The starting design is a nanobody directed at a uracil-DNA glycosylase-like domain-containing protein from Pseudomonadota. All structures and outcomes here come from computation, so any change in binding is a prediction rather than a measurement.

Target sequence: MVHIYSFNPVSNADARILILGSMPGKKSLEQNQYYAHPSNVFWKLMGELINAHPHLPYAQRLEILKTSGIALWDVLAACERGESSLDSNIKEEAANNFAEFFAQHPHITQVFFNGSKAEQCFKKFVVDKQTLPSLELHRLPSTSPAHAGMRYADKLKAWRAALIP

Starting nanobody: DVQLVESGGGVVQPGGSLRLSCVASGYTGRFFLMGWYRQAPGKEREKVAHITILGLAKYADSAKGRFTISRDESKNTVYLQMNSLRPEDTAAYYCRADITANSDAYWGQGTLVTVSS

Computed backbone of the complex, before any changes:
């Protein structure tokens, strides 16, 4: 069993939108970067939607996100992961402190879940467990390579419709 | 060969309004930032407002409450609605566009705004 910890949020106080995953994947933890797996299309989408192109240095991509009004985080603060399967034994106290986060980011009105697992974790461990402001909650198709059933063009259409009004 | 062309400048009385437009051409993508700067005679160029690719607008203190920046992605155009104009708003107004947050800026030729009785 390996204990893993999620990253600090990427944000500034002006953020309007929060994008949430459930927990960083193995490649992201190894590289200490959000969505680092080469087959994860998150940065390909951000390149097309906000010019945070995958070829740019990671720090520059983060600055483009923050300047655009996007915050990044994950729902879960910590979990245990087995080597042979992706299985999670997460207690309620293992979720990140969203009440505190939203207090520090008063302009966030929309939360977009990167895939259904992030949404499920948020509903299970955060909603009705923490005092939250009024938020619009939306699920987007996962950028993970594990969810390859949707064509890239359809993922782009969904993410564009959500992020660019 | 990105080109930015401003329009909408002119002469207006104090308390009046003008709407500036800037049309960008020569780039098929979307600009990360578009904005307005101004330069009065003998002064340094200063930011008035900018708007990001996702619609987050920011204003200089001198513009807050009076000016509104907006963009129309279908026309690759940025606007500055200027209300309650004052003589100190007299300046050449320049459009700026950045492809990324750290790219070189592209500038228009400017449009003159004169506020006088």
């Amino acid at each position: 069993m390996v204990h893993i910890y999620s990253f600090n949020p990427v944000s500034n106080a002006d953020a309007r939108i929060l994008i949430l995953g459930s927990m960083p994947g193995k490649k992201s933890l190894e590289q200490n970067q959000y969505y680092a797996h080469p087959s994860n299309v998150f940065w390909k989408l951000m390149g097309e939607l906000i010019n945070a192109h995958p070829h740019l240095p990671y720090a520059q991509r983060l600055e483009i996100l923050k300047t655009s009004g996007i915050a990044l985080w994950d729902v879960l603060a910590a979990c245990e992961r087995g080597e042979s399967s992706l299985d999670s034994n997460i207690k309620e106290e293992a979720a990140n402190n969203f009440a505190e986060f939203f207090a520090q980011h008063p302009h966030i009105t929309q939360v977009f879940f990167n895939g259904s697992k992030a949404e499920q974790c948020f509903k299970k461990f955060v909603v009705d467990k923490q005092t939250l402001p009024s938020l619009e909650l939306h699920r987007l198709p996962s950028t993970s390579p594990a969810h390859a059933g949707m064509r890239y063009a359809d993922k782009l259409k969904a993410w564009r419709a959500a992020l660019i009004p | 060969d990105v080109q930015l062309v401003e329009s909408g400048g002119g002469v207006v009385q104090p308390g009046g309004s003008l709407r500036l437009s800037c049309v960008a051409s020569g780039y098929t993508g979307r600009f990360f930032l578009m904005g307005w700067y101004r330069q009065a005679p003998g002064k340094e160029r200063e930011k008035v407002a900018h708007i990001t690719i996702l619609g987050l607008a920011k204003y200089a203190d001198s513009a807050k409450g009076r000016f509104t920046i907006s963009r129309d992605e279908s026309k690759n155009t940025v606007y500055l609605q200027m209300n309650s104009l004052r003589p100190e708003d007299t300046a050449a107004y320049y459009c700026r566009a950045d492809i990324t947050a750290n790219s070189d800026a592209y500038w228009g030729q400017g449009t003159l705004v004169t506020v006088s009785s």

Residues are numbered sequentially along each chain, not by an antibody scheme. The binder's CDR1 lays Phe32 against target Ile64, Thr67 and Ser68. In CDR2, Thr52, Ile53 and Leu54 cover target Ile50, Thr67, Ser68 and Ile70, Leu56 meets target Arg16, and Lys58 forms a salt bridge with target Asp14. Binder Arg30 and Ile99 make backbone hydrogen bonds to target Asn51, and Asn102 of CDR3 touches target Gln60. Each step mutates the template, the best design so far, and is judged against it.

## Step 1: Position 53

What happens when Ile53 in CDR2 changes to Val?

The mutation is predicted to be severely damaging. Ile53 rests on target Ile50, whereas the Val variant has no reliable docked position. Valine is one carbon shorter and may fail to reach this hydrophobic partner.

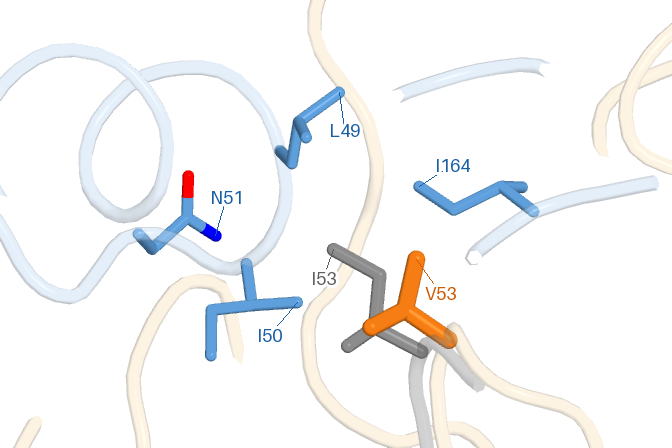
Ile53 to Val near target Leu49, Ile50, Asn51 and Ile164, with the old side chain gray, the new one orange and target residues blue. Throughout, dashed lines are the polar contacts of just the one model drawn; only those that persist from model to model count as bonds in the text.

## Step 2: Position 54

How does the binder take Leu54 to Phe, one residue along?

Heavy damage is predicted. Leu54 nestles among target Ile50, Ser68 and Ile70, and with Phe no convincing complex emerges. The ring is hydrophobic too, but probably the wrong shape for this space.

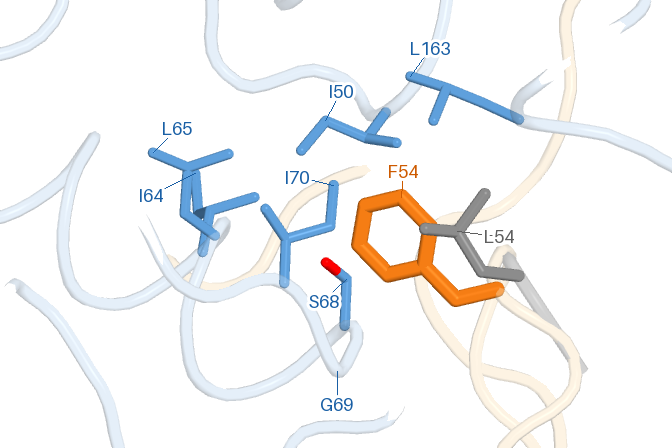
Leu54 to Phe, overlaid on the earlier pose, near target Ile50, Ser68 and Ile70.

## Step 3: Positions 32 and 99

What comes of pairing Phe32 to Tyr in CDR1 with Ile99 to Leu in CDR3?

Together they are predicted to be highly damaging. In the template, Phe32 lies on the target helix bearing Ile64, Thr67 and Ser68, and Ile99 bonds to target Asn51. The variant cannot be placed with confidence, and this step cannot separate the two mutations.

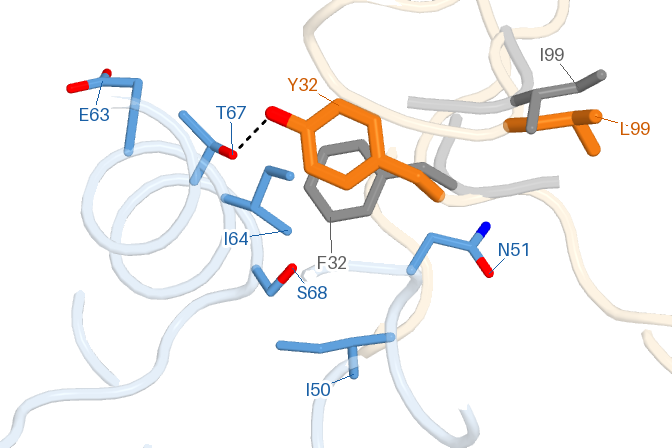
Phe32 to Tyr and Ile99 to Leu near target Asn51, Ile64, Thr67 and Ser68.

## Step 4: Position 31

What is the effect of Phe31 to Tyr in CDR1?

The added hydroxyl is predicted to be very damaging. Phe31 only grazes target Asn51, yet the Tyr variant has no dependable binding mode. So faint a contact does not explain the result.

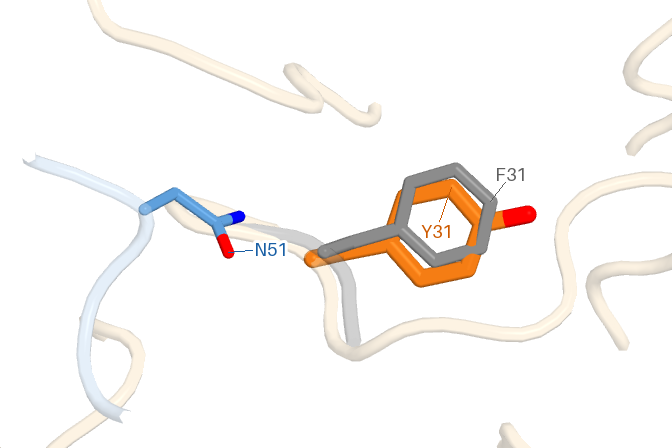
Phe31 to Tyr beside target Asn51.

## Step 5: Position 58

How does Lys58 to Tyr in CDR2 fare?

It is predicted to be strongly advantageous and enters the template. The salt bridge to target Asp14 gives way to a hydrogen bond with that residue's backbone, plus packing against target Asp14 and Arg16. A broad ring may seat on this loop better than a flexible lysine.

Elsewhere, binder Thr52 gains a hydrogen bond to the backbone of target Ser68, while Leu54 reaches target Leu163 and Leu56 reaches target Gly69. Both backbone bonds to target Asn51 are lost.

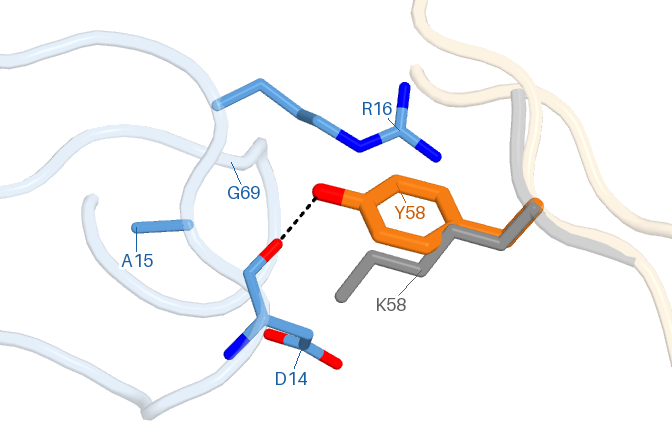
Lys58 to Tyr near target Asp14 and Arg16, with the old binder overlaid on the new pose.

## Step 6: Position 30

What does Arg30 to Tyr do in CDR1?

The prediction is a severely damaging change. Arg30 now hydrogen-bonds to the backbone of target Leu49, and with Tyr the docking becomes uncertain. Tyrosine probably cannot reproduce the reach and hydrogen bonding of arginine.

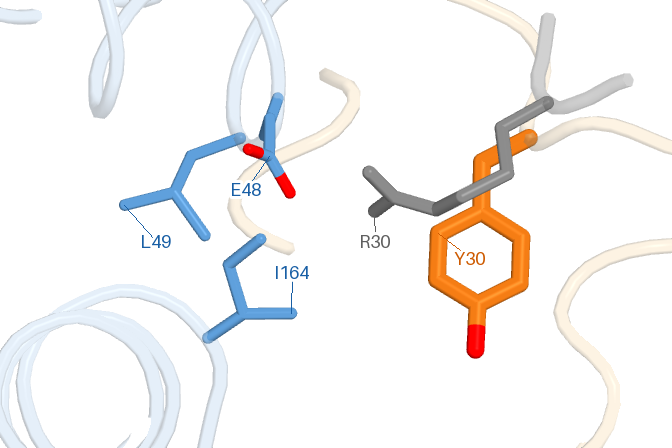
Arg30 to Tyr near target Glu48, Leu49 and Ile164.

## Step 7: Position 54

What if the binder's Leu54 changes to Gln?

Gln is predicted to be very damaging. Leu54 at this point contacts target Ile50, Ser68, Ile70, Leu163 and Ile164, while the variant finds no credible fit. Burying a polar amide in this largely hydrophobic pocket is likely to be costly.

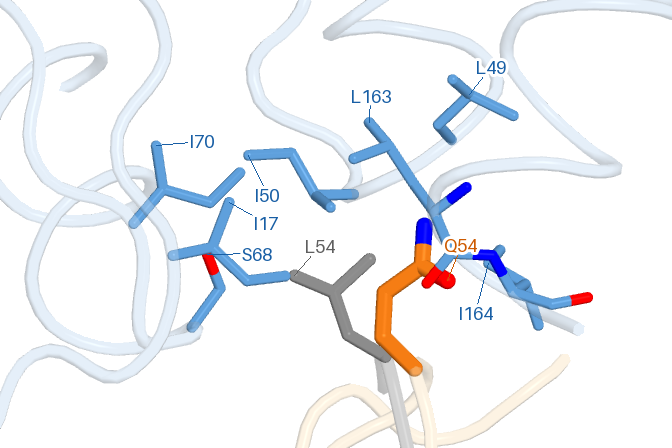
Leu54 to Gln, overlaid on the earlier pose, among target Ile50, Ile70, Leu163 and Ile164.

## Step 8: Position 54

And how does Leu54 to Val compare with the template?

It too is predicted to be highly damaging. No trustworthy complex replaces the one with Leu54 in its pocket. Valine is nonpolar but probably too short, which suggests that shape matters here alongside hydrophobicity.

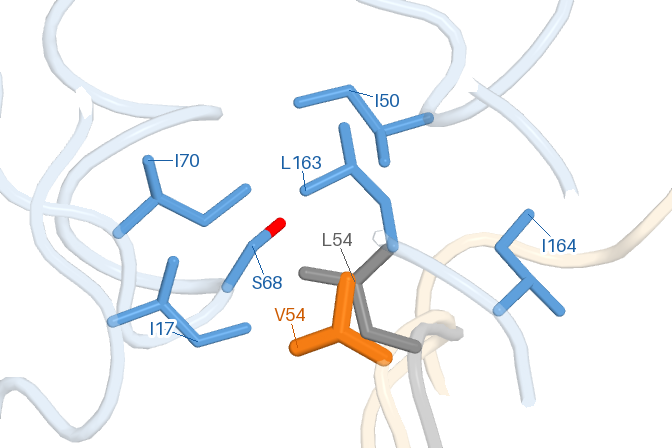
Leu54 to Val among target Ile50, Ile70, Leu163 and Ile164.

## Step 9: Position 101

What follows from Ala101 to Pro in CDR3?

The mutation is predicted to be plainly advantageous and is carried forward. Ala101 touches target Ile64, and Pro adds target Thr67, so the extra nonpolar surface may cover this helix better. Binder Arg30 also regains its backbone bond to target Asn51, although it now lies near the like-charged target Arg160.

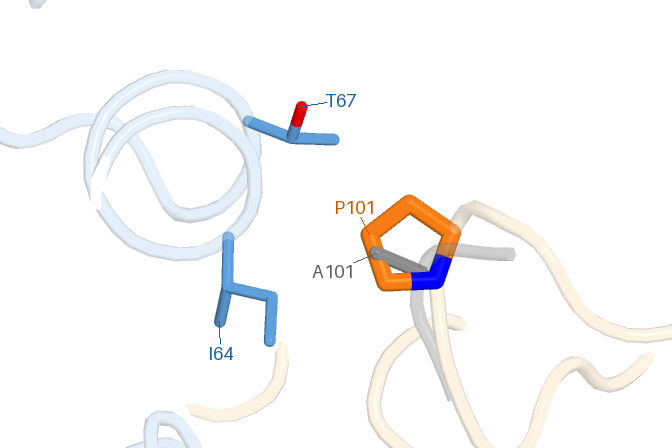
Ala101 to Pro beside target Ile64 and Thr67.

## Step 10: Position 100

How does the neighboring Thr100 to Val affect the design?

Val is predicted to be tolerated, with no real gain, so the template keeps Thr. Neither residue makes a lasting contact with the target, which may be why exchanging a hydroxyl for a methyl matters little.

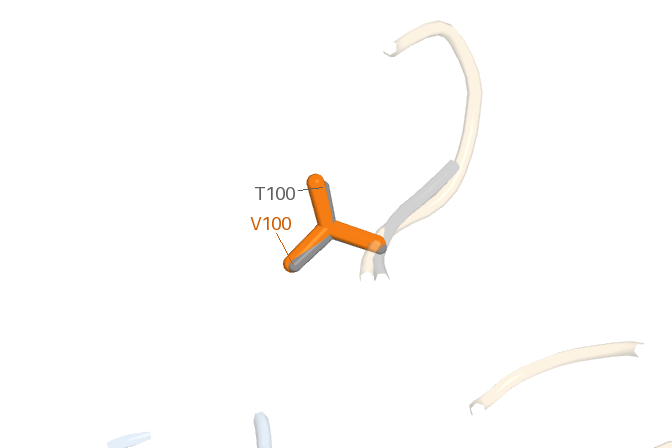
Thr100 to Val, with no target residue close enough to show.

## Step 11: Positions 56 and 58

What happens when Leu56 to Arg accompanies Tyr58 to Phe in CDR2?

The pair is predicted to be severely damaging. Leu56 lies against target Arg16, Ile17 and Gly69, and Tyr58 bonds to the backbone of target Asp14, but the variant has no well-defined placement. Arg would bring positive charge near target Arg16, and Phe lacks a hydroxyl for hydrogen bonding. Either could be responsible.

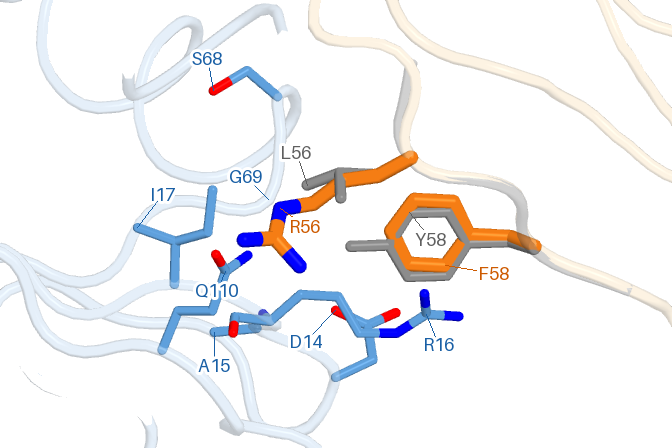
Leu56 to Arg and Tyr58 to Phe, overlaid on the earlier pose, near target Asp14, Arg16, Ile17 and Gly69.

## Step 12: Position 32

What does the binder's Phe32 to Tyr do by itself?

Alone, it is predicted to be very damaging. Tyr keeps contact with target Ile64 and Thr67 but loses Ser68, and binder Pro101 comes off target Thr67. The larger, more polar ring seems to sit poorly on this helix.

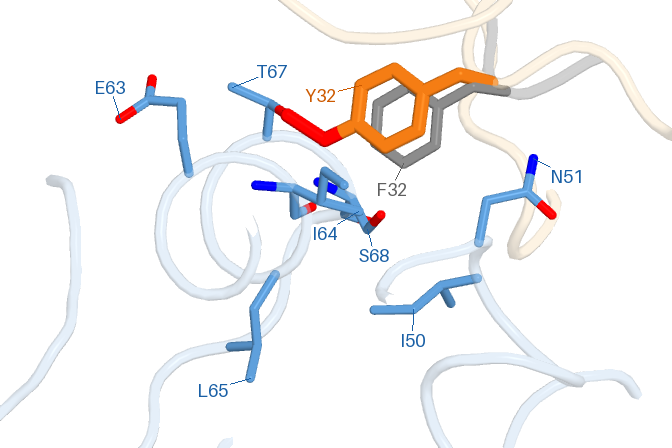
Phe32 to Tyr near target Ile64, Thr67 and Ser68.

## Step 13: Position 33

How does Leu33 to Phe in CDR1 turn out?

A plainly damaging effect is predicted. Leu33 brushes target Thr67, whereas Phe holds no steady contact, and binder Pro101 also loses that threonine. The bulkier ring may disturb the neighboring loops.

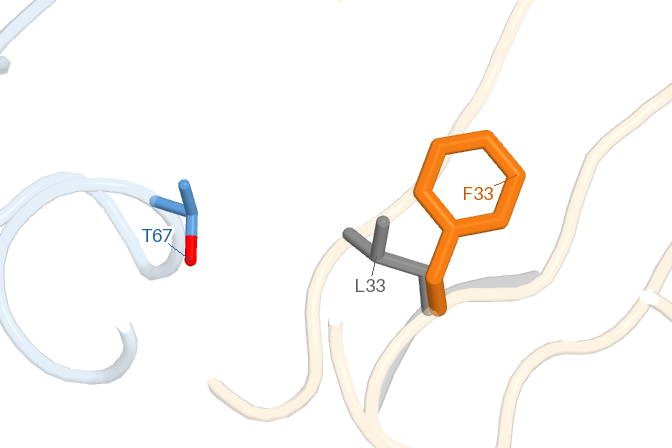
Leu33 to Phe beside target Thr67.

## Step 14: Position 52

What results from Thr52 to Tyr in CDR2?

This is predicted to be highly damaging. Thr52 touches target Ser68 and bonds to its backbone, while Tyr lies on target Thr67 instead. Binder Phe32 also loses target Ser68, and Ala57 loses its backbone bond to target Arg16. New contacts appear with target Asp14, Asn51 and Gln60, but apparently cannot make up for these losses.

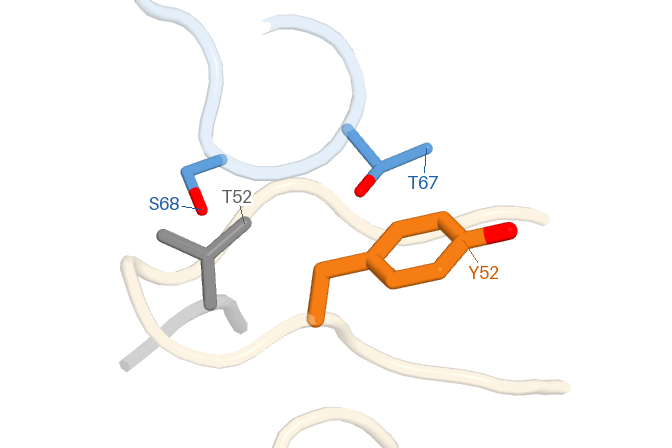
Thr52 to Tyr beside target Thr67 and Ser68.

## Step 15: Positions 32 and 105

What about Phe32 to Leu in CDR1 together with Ala105 to Gly in CDR3?

The combination is predicted to be strongly advantageous, and both mutations join the template. Leu32 keeps the contacts with target Ile64, Thr67 and Ser68, and binder Leu33 now settles on target Thr67. Position 105 has no steady target contact before or after. Leucine may fit the helix more snugly, or glycine may let CDR3 adjust, but neither can be credited alone.

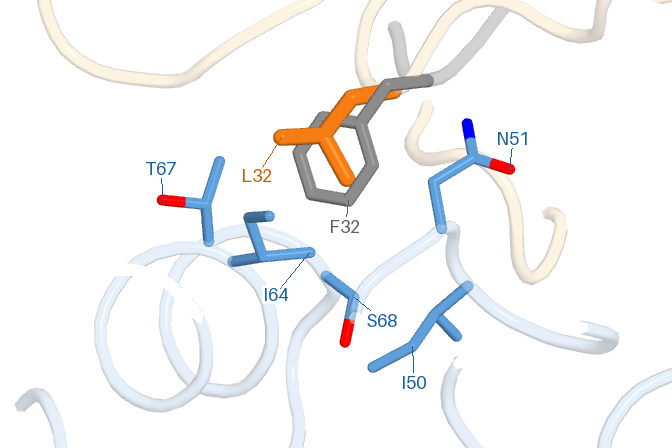
Phe32 to Leu near target Ile64, Thr67 and Ser68.

## Step 16: Position 101

How does the binder respond to Pro101 to Val?

The exchange is predicted to be tolerated, without improvement, and Pro stays. Pro101 now touches target Glu63 and Ile64, and Val adds Thr67. Binder Ile99 and Thr100 also gain hydrogen bonds to target Asn51 and Gln60, respectively. More contacts need not mean a better design, and proline's rigidity appears dispensable.

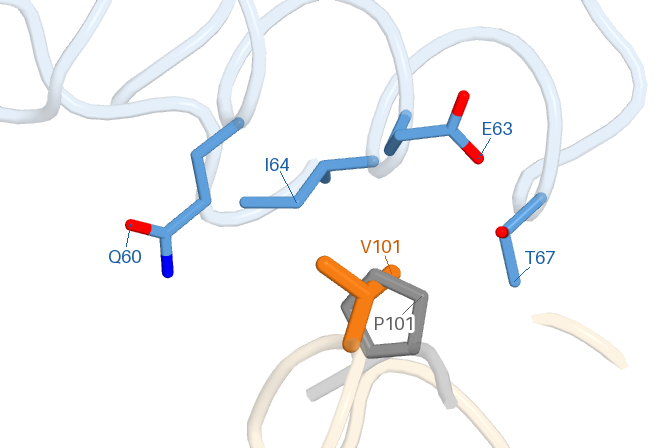
Pro101 to Val near target Gln60, Glu63, Ile64 and Thr67.

## Step 17: Positions 32 and 54

What is the outcome of the binder's Leu32 to Met with Leu54 to Ile?

These mutations are predicted to be plainly damaging as a pair. Met32 loses target Ser68, while Ile54 keeps only target Ile70 and Ile164, giving up Ile50, Ser68 and Leu163. Both remain hydrophobic, so poorer shape matching is a likely cause, though their shares are unknown.

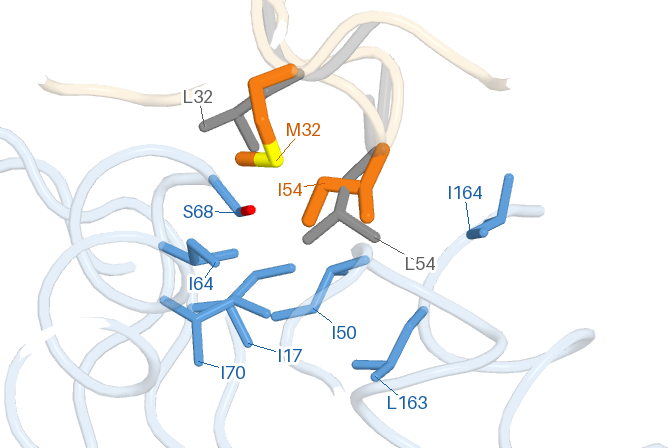
Leu32 to Met and Leu54 to Ile near target Ile50, Ile64, Ser68, Ile70 and Leu163.

## Step 18: Position 52

What happens with Thr52 to Ile in CDR2?

Severe damage is predicted. Ile still touches target Ser68 but makes no hydrogen bond to it. Binder Leu32, Leu33 and Leu54 lose target Ser68, Thr67 and Leu163, respectively. As with Tyr, a larger residue without threonine's well-placed hydroxyl seems to unsettle its neighbors.

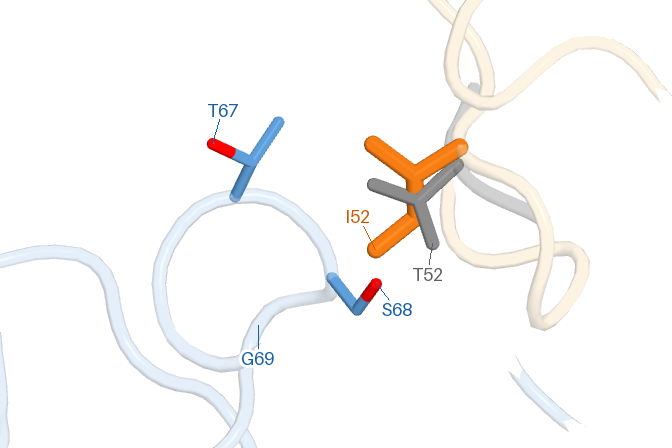
Thr52 to Ile near target Thr67, Ser68 and Gly69.

## The resulting design

The best design is the template from step 15, carrying Phe32 to Leu, Lys58 to Tyr, Ala101 to Pro and Ala105 to Gly. It is predicted to be far better than the start, with a confidently modelled interface.

Final nanobody: DVQLVESGGGVVQPGGSLRLSCVASGYTGRFLLMGWYRQAPGKEREKVAHITILGLAYYADSAKGRFTISRDESKNTVYLQMNSLRPEDTAAYYCRADITPNSDGYWGQGTLVTVSS

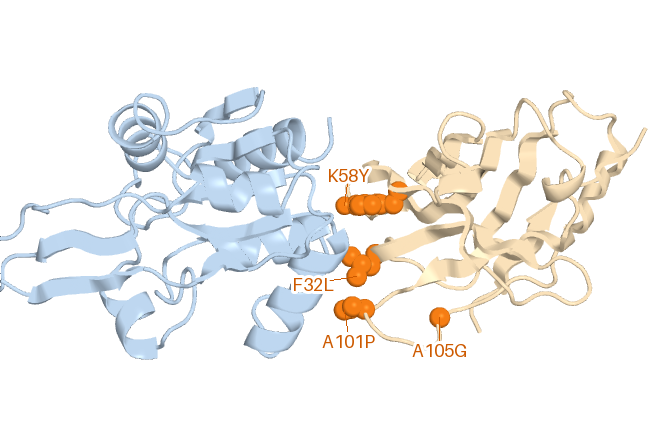
The whole final complex, with the target pale blue, the binder pale orange and side chains that differ from the start as orange spheres.

## What this target wants

The predictions favor closely fitting aliphatic side chains at the center: binder Leu54 in the pocket of target Ile50, Ile70, Leu163 and Ile164, with Ile53 beside it. Along the target helix from Glu63 to Ser68, they favor binder Leu32 (tested alongside Gly105), Leu33 and a compact nonpolar residue such as Pro or Val at 101.

Hydrogen bonds to the target's backbone surround this core: binder Arg30 to Leu49, Thr52 to Ser68, Ala57 to Arg16 and Tyr58 to Asp14. Binder Leu56 adds packing on target Arg16, where the neighboring Tyr58 is preferred to a salt-bridging lysine.

The predictions argue against shortening binder Ile53, making position 54 shorter, polar or aromatic, and enlarging Thr52. They also disfavor Tyr at 30, 31 or 32, Phe at 33, and the pairs Arg56 with Phe58 and Met32 with Ile54.